The target is a PIN domain-containing protein from Candidatus Hakubella thermalkaliphila.

Target sequence: MLRVVFDTSVYIAAFITHGIPKQVLDLARGRNKKIQLLASVEIMNELGQKLREKFFWPERRIKETIKAITHIAEIIQPQHSLKVLSDEEDNRILECAVGGNADLIVSRDRHLLTLKKYQNIPIVTAVDLLHSVPASCQEQKGEGGSP

Starting binder, an 85-residue minibinder: DNAAVLDLFENLYDEDEVEELTAEQLKQALEFAVEFRKEEMEEAAESEGEGGDEEEEEEEIEEMYEEMLAYVDEIVEMFEAAKAA

A model of the two together, with the target as the first chain:
Amino acid sequence: MLRVVFDTSVYIAAFITHGIPKQVLDLARGRNKKIQLLASVEIMNELGQKLREKFFWPERRIKETIKAITHIAEIIQPQHSLKVLSDEEDNRILECAVGGNADLIVSRDRHLLTLKKYQNIPIVTAVDLLHSVPASCQEQKGEGGSP
Amino acid sequence: DNAAVLDLFENLYDEDEVEELTAEQLKQALEFAVEFRKEEMEEAAESEGEGGDEEEEEEEIEEMYEEMLAYVDEIVEMFEAAKAA
Repeated sequence: MLRVVFDTSVYIAAFITHGIPKQVLDLARGRNKKIQLLASVEIMNELGQKLREKFFWPERRIKETIKAITHIAEIIQPQHSLKVLSDEEDNRILECAVGGNADLIVSRDRHLLTLKKYQNIPIVTAVDLLHSVPASCQEQKGEGGSP
Repeated sequence: DNAAVLDLFENLYDEDEVEELTAEQLKQALEFAVEFRKEEMEEAAESEGEGGDEEEEEEEIEEMYEEMLAYVDEIVEMFEAAKAA
């Protein structure tokens, strides 16, 4: 099973759109789980901060959202603090991936994507991940659920 | 596109949460969400790799982006009116 790290913008896109990031997140849960999601306390703190500061979510909803993610994710405690990029949030993504022996990093951030890979861990888009998963279990179309 | 912005709004907030927002907070949140939608349109256009006119695709995306921002303003105005009532 692929071990995958998401950057925080992928989580946010999955929550607010019905696009490909949501489909990719759905691969990490349910009976047809296709990927093992990896996260860290640092990544979850960053996500919570963005939900609070950009979207003004109440603390209870932020806590419930993070709890739901940590329920399906393997939580990594990185052994080393990395300073590869000028953006420290991006460095937290890289150190989680290295510490968790990730197979992929999924990102929307051009700075991460421009690296293409870090220590043999590819950095890809949500579209790329979705295309790399066998189509034998295509998602069933939901009924009635237009937001 | 009105439907796209309304969809973002409904995905972002429950009814109880909406009541606690200010108009400025709602405007900021919706504008930030519209940027995510614009990025999705740009990503989709790049992955198709069509032999189409790239300048026309970029102009269409930018036009839709500006339309979405205008709809954010309309939603915020309706929100303010509803709170005043």

Every structure and every change in binding here comes from computation, not measurement.

The first round tries Gln25Tyr, and the binder bearing it is predicted to engage the target less tightly than the starting design does. Position 25, in the binder's third helix, rests against the target's Phe56, and it still does so as tyrosine. An aromatic pair sounds attractive, but the ring finds no new partner, and the binder's Tyr13 loses touch with the target's Trp57. The starting sequence remains the working design.

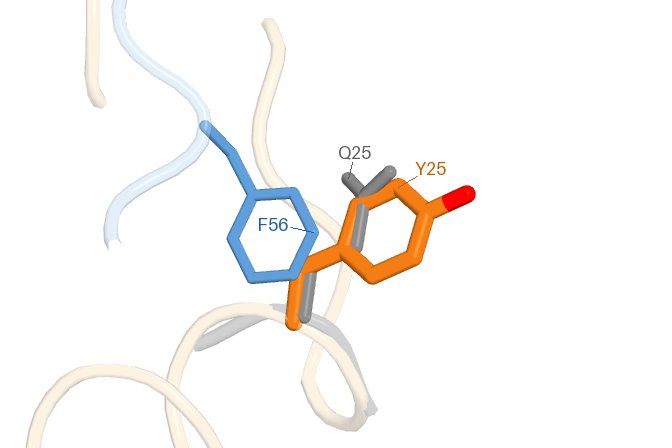
Gln25Tyr beside the target's Phe56, with the old side chain in gray, the new one in orange and target residues in blue. Here and below, any dashes link polar atoms that lie close in one sampled model; the discussion ignores those that don't recur across predictions.

The predicted effect of the next swap, Asn11Asp, is weaker binding. In the binder's first helix, Asn11 lies against the target's Ile16 and hydrogen bonds to its backbone. Aspartate gives that up for a hydrogen bond and packing with the target's His18, plus a backbone hydrogen bond to its Arg61. Asparagine's amide can donate a hydrogen bond where a carboxylate cannot, which may be why the hold on Ile16 goes. Asn11 stays.

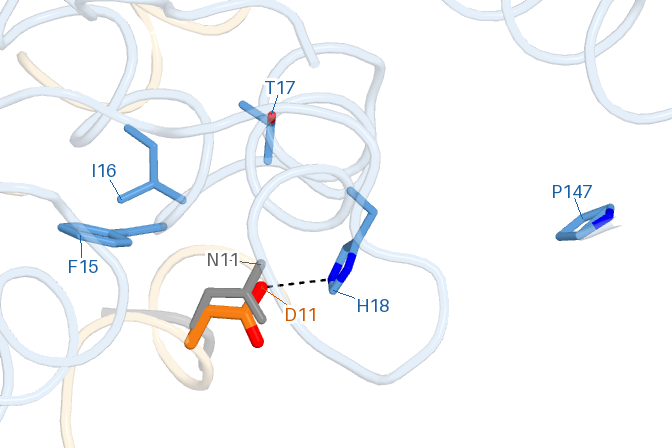
Asn11Asp with the target's Phe15, Ile16, Thr17 and His18.

At the same position, modelling Asn11Tyr suggests poorer binding. Tyrosine makes the same trade as aspartate, leaving the target's Ile16 for His18 and Arg61, and the binder's Glu40 also loses its hydrogen bond to the target's Thr17. Two very different side chains share an outcome, so the link to Ile16 is probably what counts. The swap is dropped.

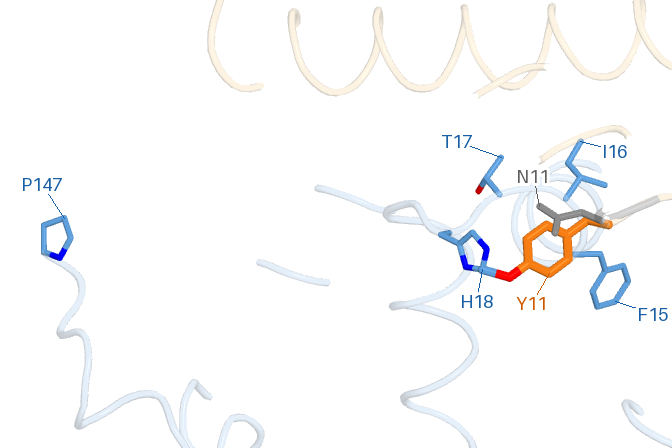
Asn11Tyr with the target's Phe15, Ile16, Thr17 and His18.

The Tyr13Ile mutant looks like a step backward in the prediction. From the loop after the binder's first helix, Tyr13 reaches the target's Phe55 and Trp57 and hydrogen bonds to the Phe55 backbone. Isoleucine, shorter and without a hydroxyl, does none of this and only grazes the target's Arg61. The binder's Phe36 also slips off the target's Ile16. Being hydrophobic is apparently not enough here, and tyrosine is kept.

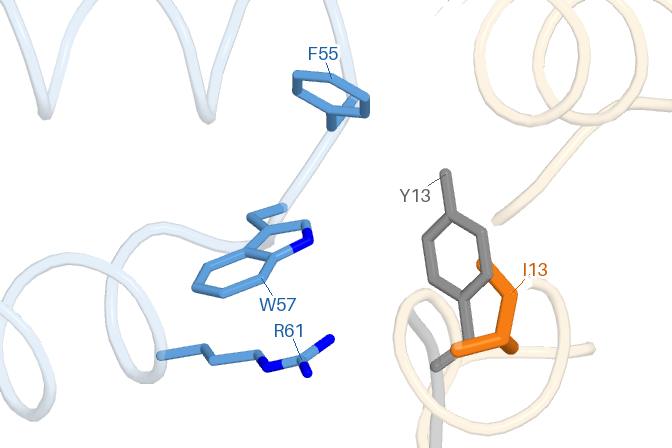
Tyr13Ile with the target's Phe55, Trp57 and Arg61.

With Glu43Asp, the binder is expected to hold the target about as tightly as the working design does. Glu43, well along the third helix, just brushes the target's Thr125 and Ala126, and the shorter aspartate makes no lasting contact. The binder's Arg37 does settle against the target's Thr17, to no evident benefit. The glutamate seems to have had little to lose, and the swap is not adopted.

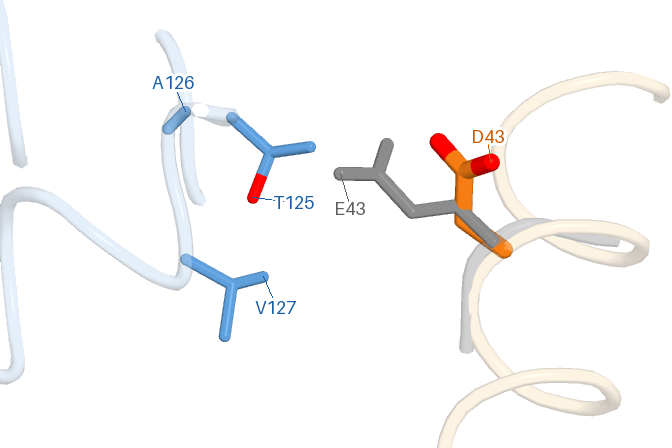
Glu43Asp near the target's Thr125, Ala126 and Val127.

Glu43Phe is predicted to strengthen binding. Where glutamate hardly reached the surface, phenylalanine nestles against the target's Arg108, Arg110, Leu113 and Thr125. Arginines might seem to call for an acid, but their long stems and flat guanidinium groups also suit an aromatic ring, and the leucine adds a hydrophobic surface.

The binder's nearby acids take up the charges: Glu40 trades its hydrogen bond to the target's Thr17 for a salt bridge with Arg108, and Glu46 pairs with Arg110. The binder's Arg37 also meets the target's Thr17. The ring and these ion pairs plausibly work together, and Phe43 joins the working design.

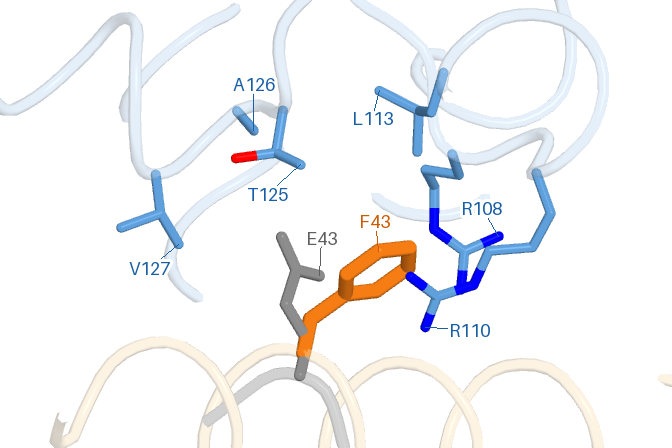
Glu43Phe among the target's Arg108, Arg110, Leu113 and Thr125.

For Gln28Asp, the calculation suggests essentially unchanged binding. In the current model, this third-helix glutamine only skims the target's Phe56, and aspartate does likewise. The binder's Leu8 picks up a contact with the target's Ile16, without shifting the outcome. A position so lightly engaged can apparently take a negative charge at little cost. The working design keeps Gln28.

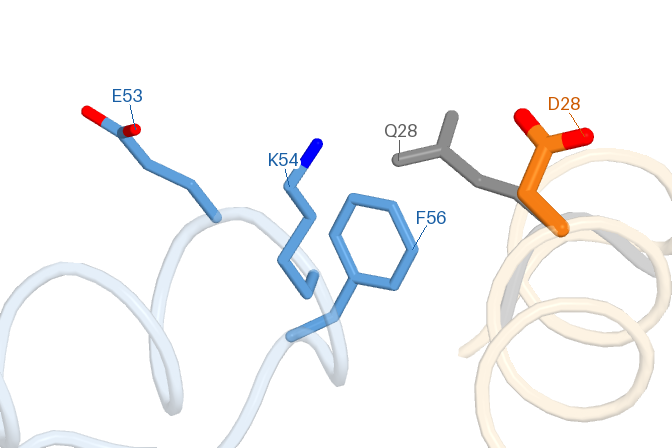
Gln28Asp near the target's Glu53, Lys54 and Phe56.

The Phe36Tyr mutant comes out of the modelling as an improvement. Phe36, in the third helix, sits among the target's Ser9, Ile12, Ala13, Ile16 and Arg108, with a backbone hydrogen bond to that arginine. Tyrosine preserves most of this but exchanges Ile16 for the target's Phe55. Meanwhile the binder's Tyr13 stops packing on Phe55, and its Arg37 leaves the target's Thr17.

The added hydroxyl makes no identified hydrogen bond, so the gain may come from a slightly longer side chain fitting the site better. Tyr36 is carried forward alongside Phe43.

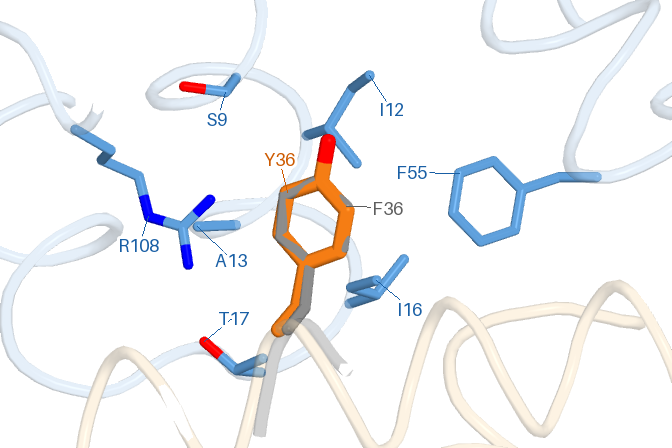
Phe36Tyr with the target's Ser9, Ile12, Ala13, Ile16, Phe55 and Arg108.

The next round tries Phe43Glu, and this binder is predicted to grip less tightly than the working design. The restored glutamate has only glancing contact with the target's Arg108 and Thr125. The binder's Tyr36 no longer packs on Arg108, while its Glu40 abandons the target's Arg108 and Pro21 for hydrogen bonds to Thr17 and the Ile20 backbone. This supports the idea that the ring helps position its neighbors as well as making contacts of its own. Phe43 stays.

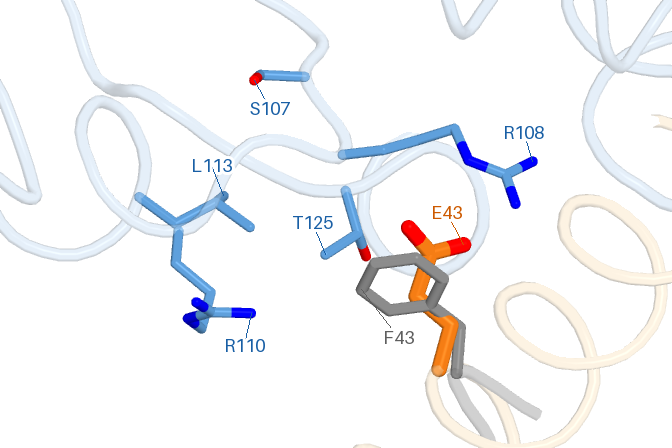
Phe43Glu with the target's Arg108, Arg110, Leu113 and Thr125.

The expected effect of Ala33Glu is much weaker binding. Ala33, a turn before Tyr36, sits just at the edge of contact with the target's Ile16, Thr17 and Phe55. Glutamate presses on Ile16 and forms a salt bridge with the target's Arg108, and the binder's Tyr13 regains Phe55.

The first helix pays, though: the binder's Leu8 loses the target's Thr17, and its Asn11 loses hydrogen bonds to the target's Ile16 and Arg61. A longer, charged side chain probably crowds this largely nonpolar spot, at a cost that a salt bridge cannot cover. Alanine is retained.

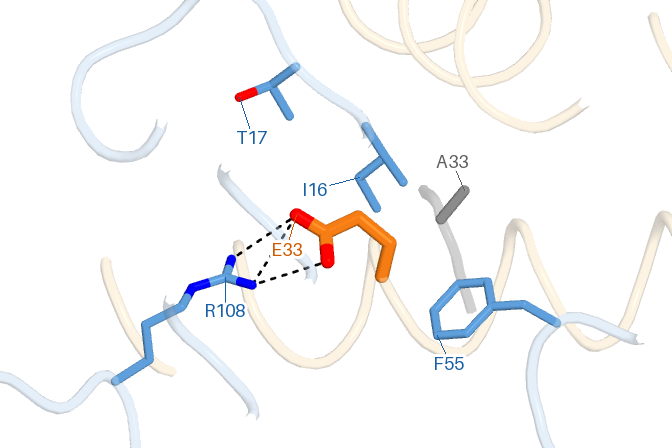
Ala33Glu with the target's Ile16, Thr17, Phe55 and Arg108.

Modelling Ala44Glu points to about the same binding as before. Ala44, next to Phe43 on the third helix, has no stable partner on the target. Glutamate is long enough to touch the target's Ile20, but it forms no salt bridge or hydrogen bond. A charged side chain leaning on a hydrophobic one presumably earns little, and the working design is left alone.

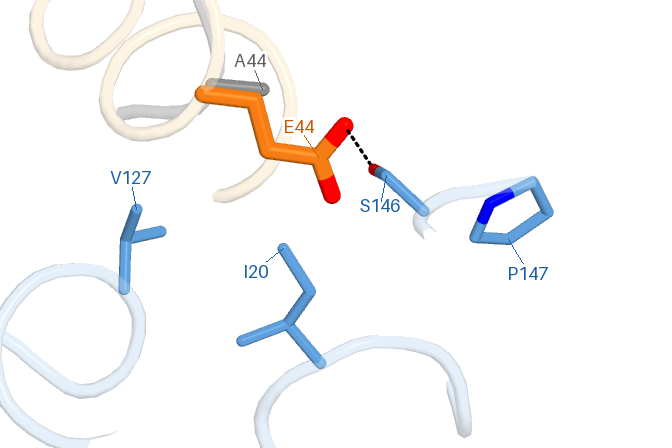
Ala44Glu near the target's Ile20 and Val127.

Gln28Ile looks like a wash in the prediction. In the present working design, Gln28 lies against the target's Phe56 and hydrogen bonds to the backbone of its Glu53. Isoleucine keeps the packing but cannot make the bond. With both an acid and a hydrophobe tolerated here, that bond seems dispensable. Neither replacement offers an advantage, so glutamine remains.

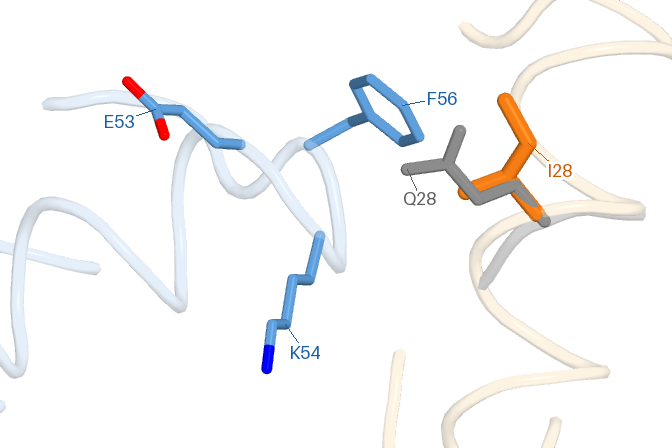
Gln28Ile with the target's Glu53, Lys54 and Phe56.

A binder carrying Tyr36Trp is predicted to engage the target far less tightly than the working design does. Tryptophan still touches the target's Ser9, Ile12, Ala13 and Arg108, and the backbone hydrogen bond survives. It loses the target's Phe55, which the binder's Tyr13 picks up again. That alone hardly explains so large a drop, since phenylalanine lacked the same contact. The broad double ring may simply fit the site badly. The swap is discarded.

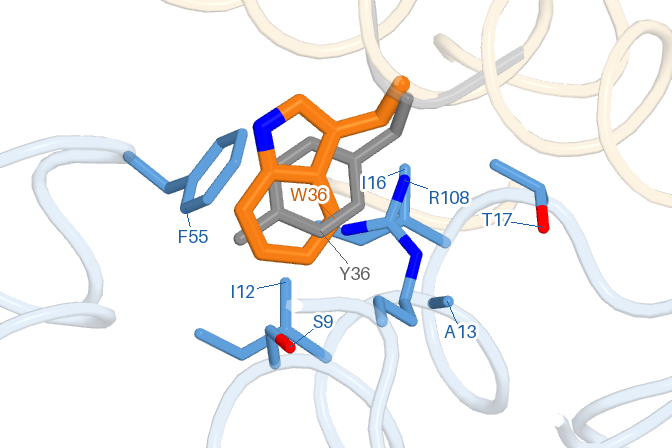
Tyr36Trp with the target's Ser9, Ile12, Ala13, Phe55 and Arg108.

With Tyr36Thr, binding is predicted to get weaker. Threonine reaches only the target's Ala13, losing Ser9, Ile12, Phe55 and Arg108, along with the backbone hydrogen bond. The binder's Tyr13 again returns to Phe55 without making up the difference. Threonine has a hydroxyl, but it probably leaves much of the site empty. A single six-membered ring seems the best size among those tried, and Tyr36 stays.

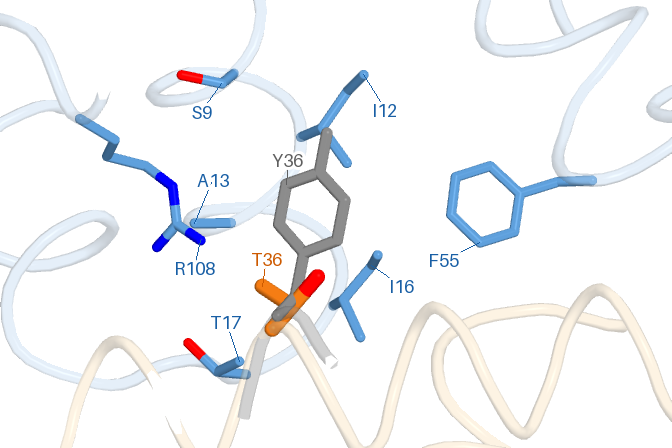
Tyr36Thr with the target's Ser9, Ile12, Ala13, Phe55 and Arg108.

Calculations on Leu12Met suggest no real change in binding. At the end of the binder's first helix, Leu12 packs against the target's Ile16 and Phe55 while its backbone hydrogen bonds to the target's Trp57 and Arg61. Methionine reproduces all of this, as one might expect of a similarly sized hydrophobic side chain on the same backbone. The working design keeps leucine.

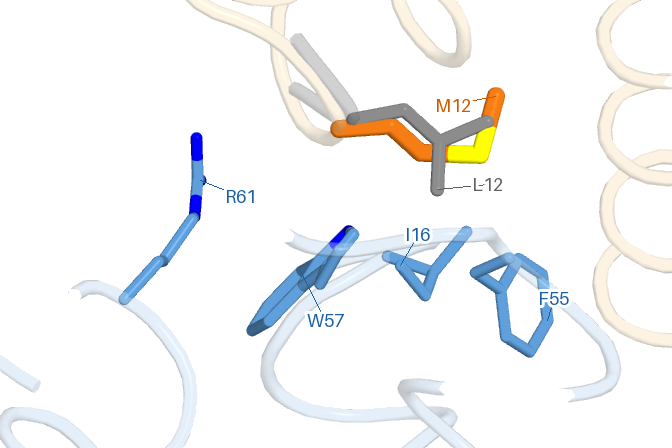
Leu12Met with the target's Ile16, Phe55, Trp57 and Arg61.

By prediction, the Gln25Val mutant is a step backward. Valine still meets the target's Phe56, and the binder's Arg37 gains contact with the target's Thr17, but its Gln28 loses the hydrogen bond to the target's Glu53. That bond looked dispensable earlier, so the contacts leave this result largely unexplained. Since tyrosine also fared worse, the position may prefer a flexible, polar, helix-friendly side chain. Gln25 is kept.

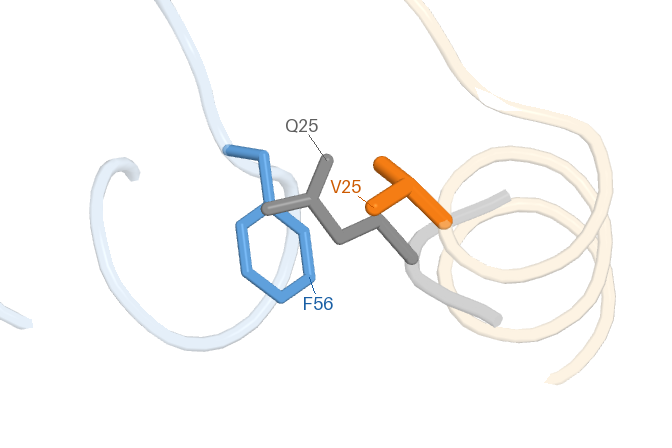
Gln25Val beside the target's Phe56.

The binder with Phe43His is expected to hold on less tightly than the working design. Histidine keeps contact with the target's Arg108 but loses Arg110, Leu113 and Thr125, and the salt bridge from the binder's Glu46 to Arg110 disappears. Its ring is smaller and more polar, and probably cannot cover the patch as phenylalanine does. Phe43 is retained.

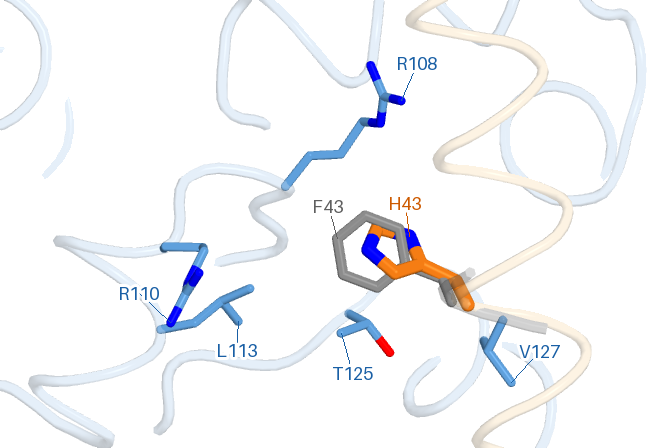
Phe43His with the target's Arg108, Arg110, Leu113 and Thr125.

Leu21Gln is predicted to make binding neither stronger nor weaker. Leu21, in the loop before the binder's third helix, has only marginal contact with the target's Phe56. Glutamine forms a hydrogen bond to that residue's backbone, but such a bond may do little more than replace one to water. The swap is not taken up.

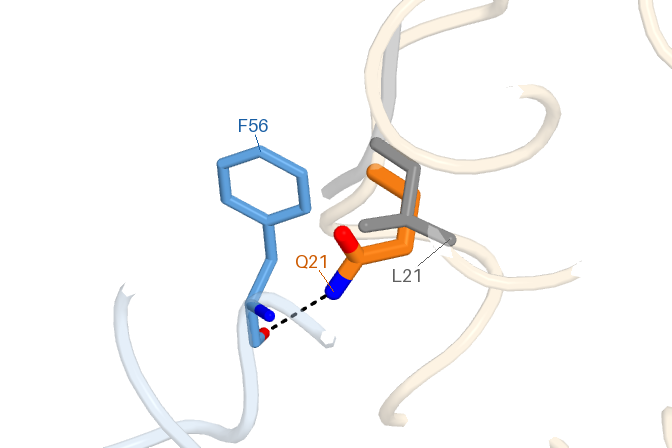
Leu21Gln beside the target's Phe56.

The best design overall therefore carries two swaps, Glu43Phe and Phe36Tyr. It is predicted to bind far better than the starting design, and its interface is modelled with confidence.

Final sequence: DNAAVLDLFENLYDEDEVEELTAEQLKQALEFAVEYRKEEMEFAAESEGEGGDEEEEEEEIEEMYEEMLAYVDEIVEMFEAAKAA

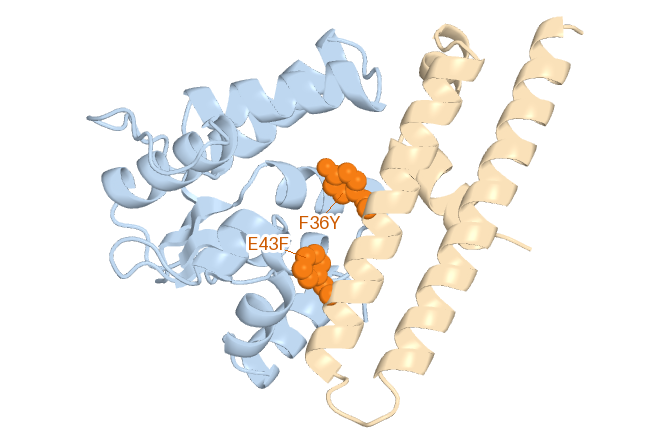
The whole final complex, with the target in pale blue, the binder in pale orange and the changed side chains, Tyr36 and Phe43, as orange spheres.

For this target, the predictions favor two well-fitted aromatic rings on the binder's third helix. Position 36 does best with tyrosine, lying against the target's Ser9, Ile12, Ala13, Phe55 and Arg108. Position 43 does best with phenylalanine, covering the target's Arg108, Arg110, Leu113 and Thr125. Around these rings, the binder's Glu39 and Glu40 pair with Arg108, and its Glu46 with Arg110.

Across the rest of the interface, the models favor keeping the binder's Asn11 for its bond to the target's Ile16 backbone, leucine or methionine at position 12 against Ile16 and Phe55, and tyrosine at 13 to reach Phe55 and Trp57. Glutamine is preferred at binder position 25, beside the target's Phe56, and a small alanine at 33. Positions 21, 28 and 44 tolerate the swaps tried but gain nothing from them.

The predictions argue most strongly against tryptophan at binder position 36 and glutamate at 33, and also against replacing either ring with something smaller and more polar. Throughout, an extra hydrogen bond or salt bridge appears to be worth less than a side chain that fits its site and leaves the useful contacts around it intact.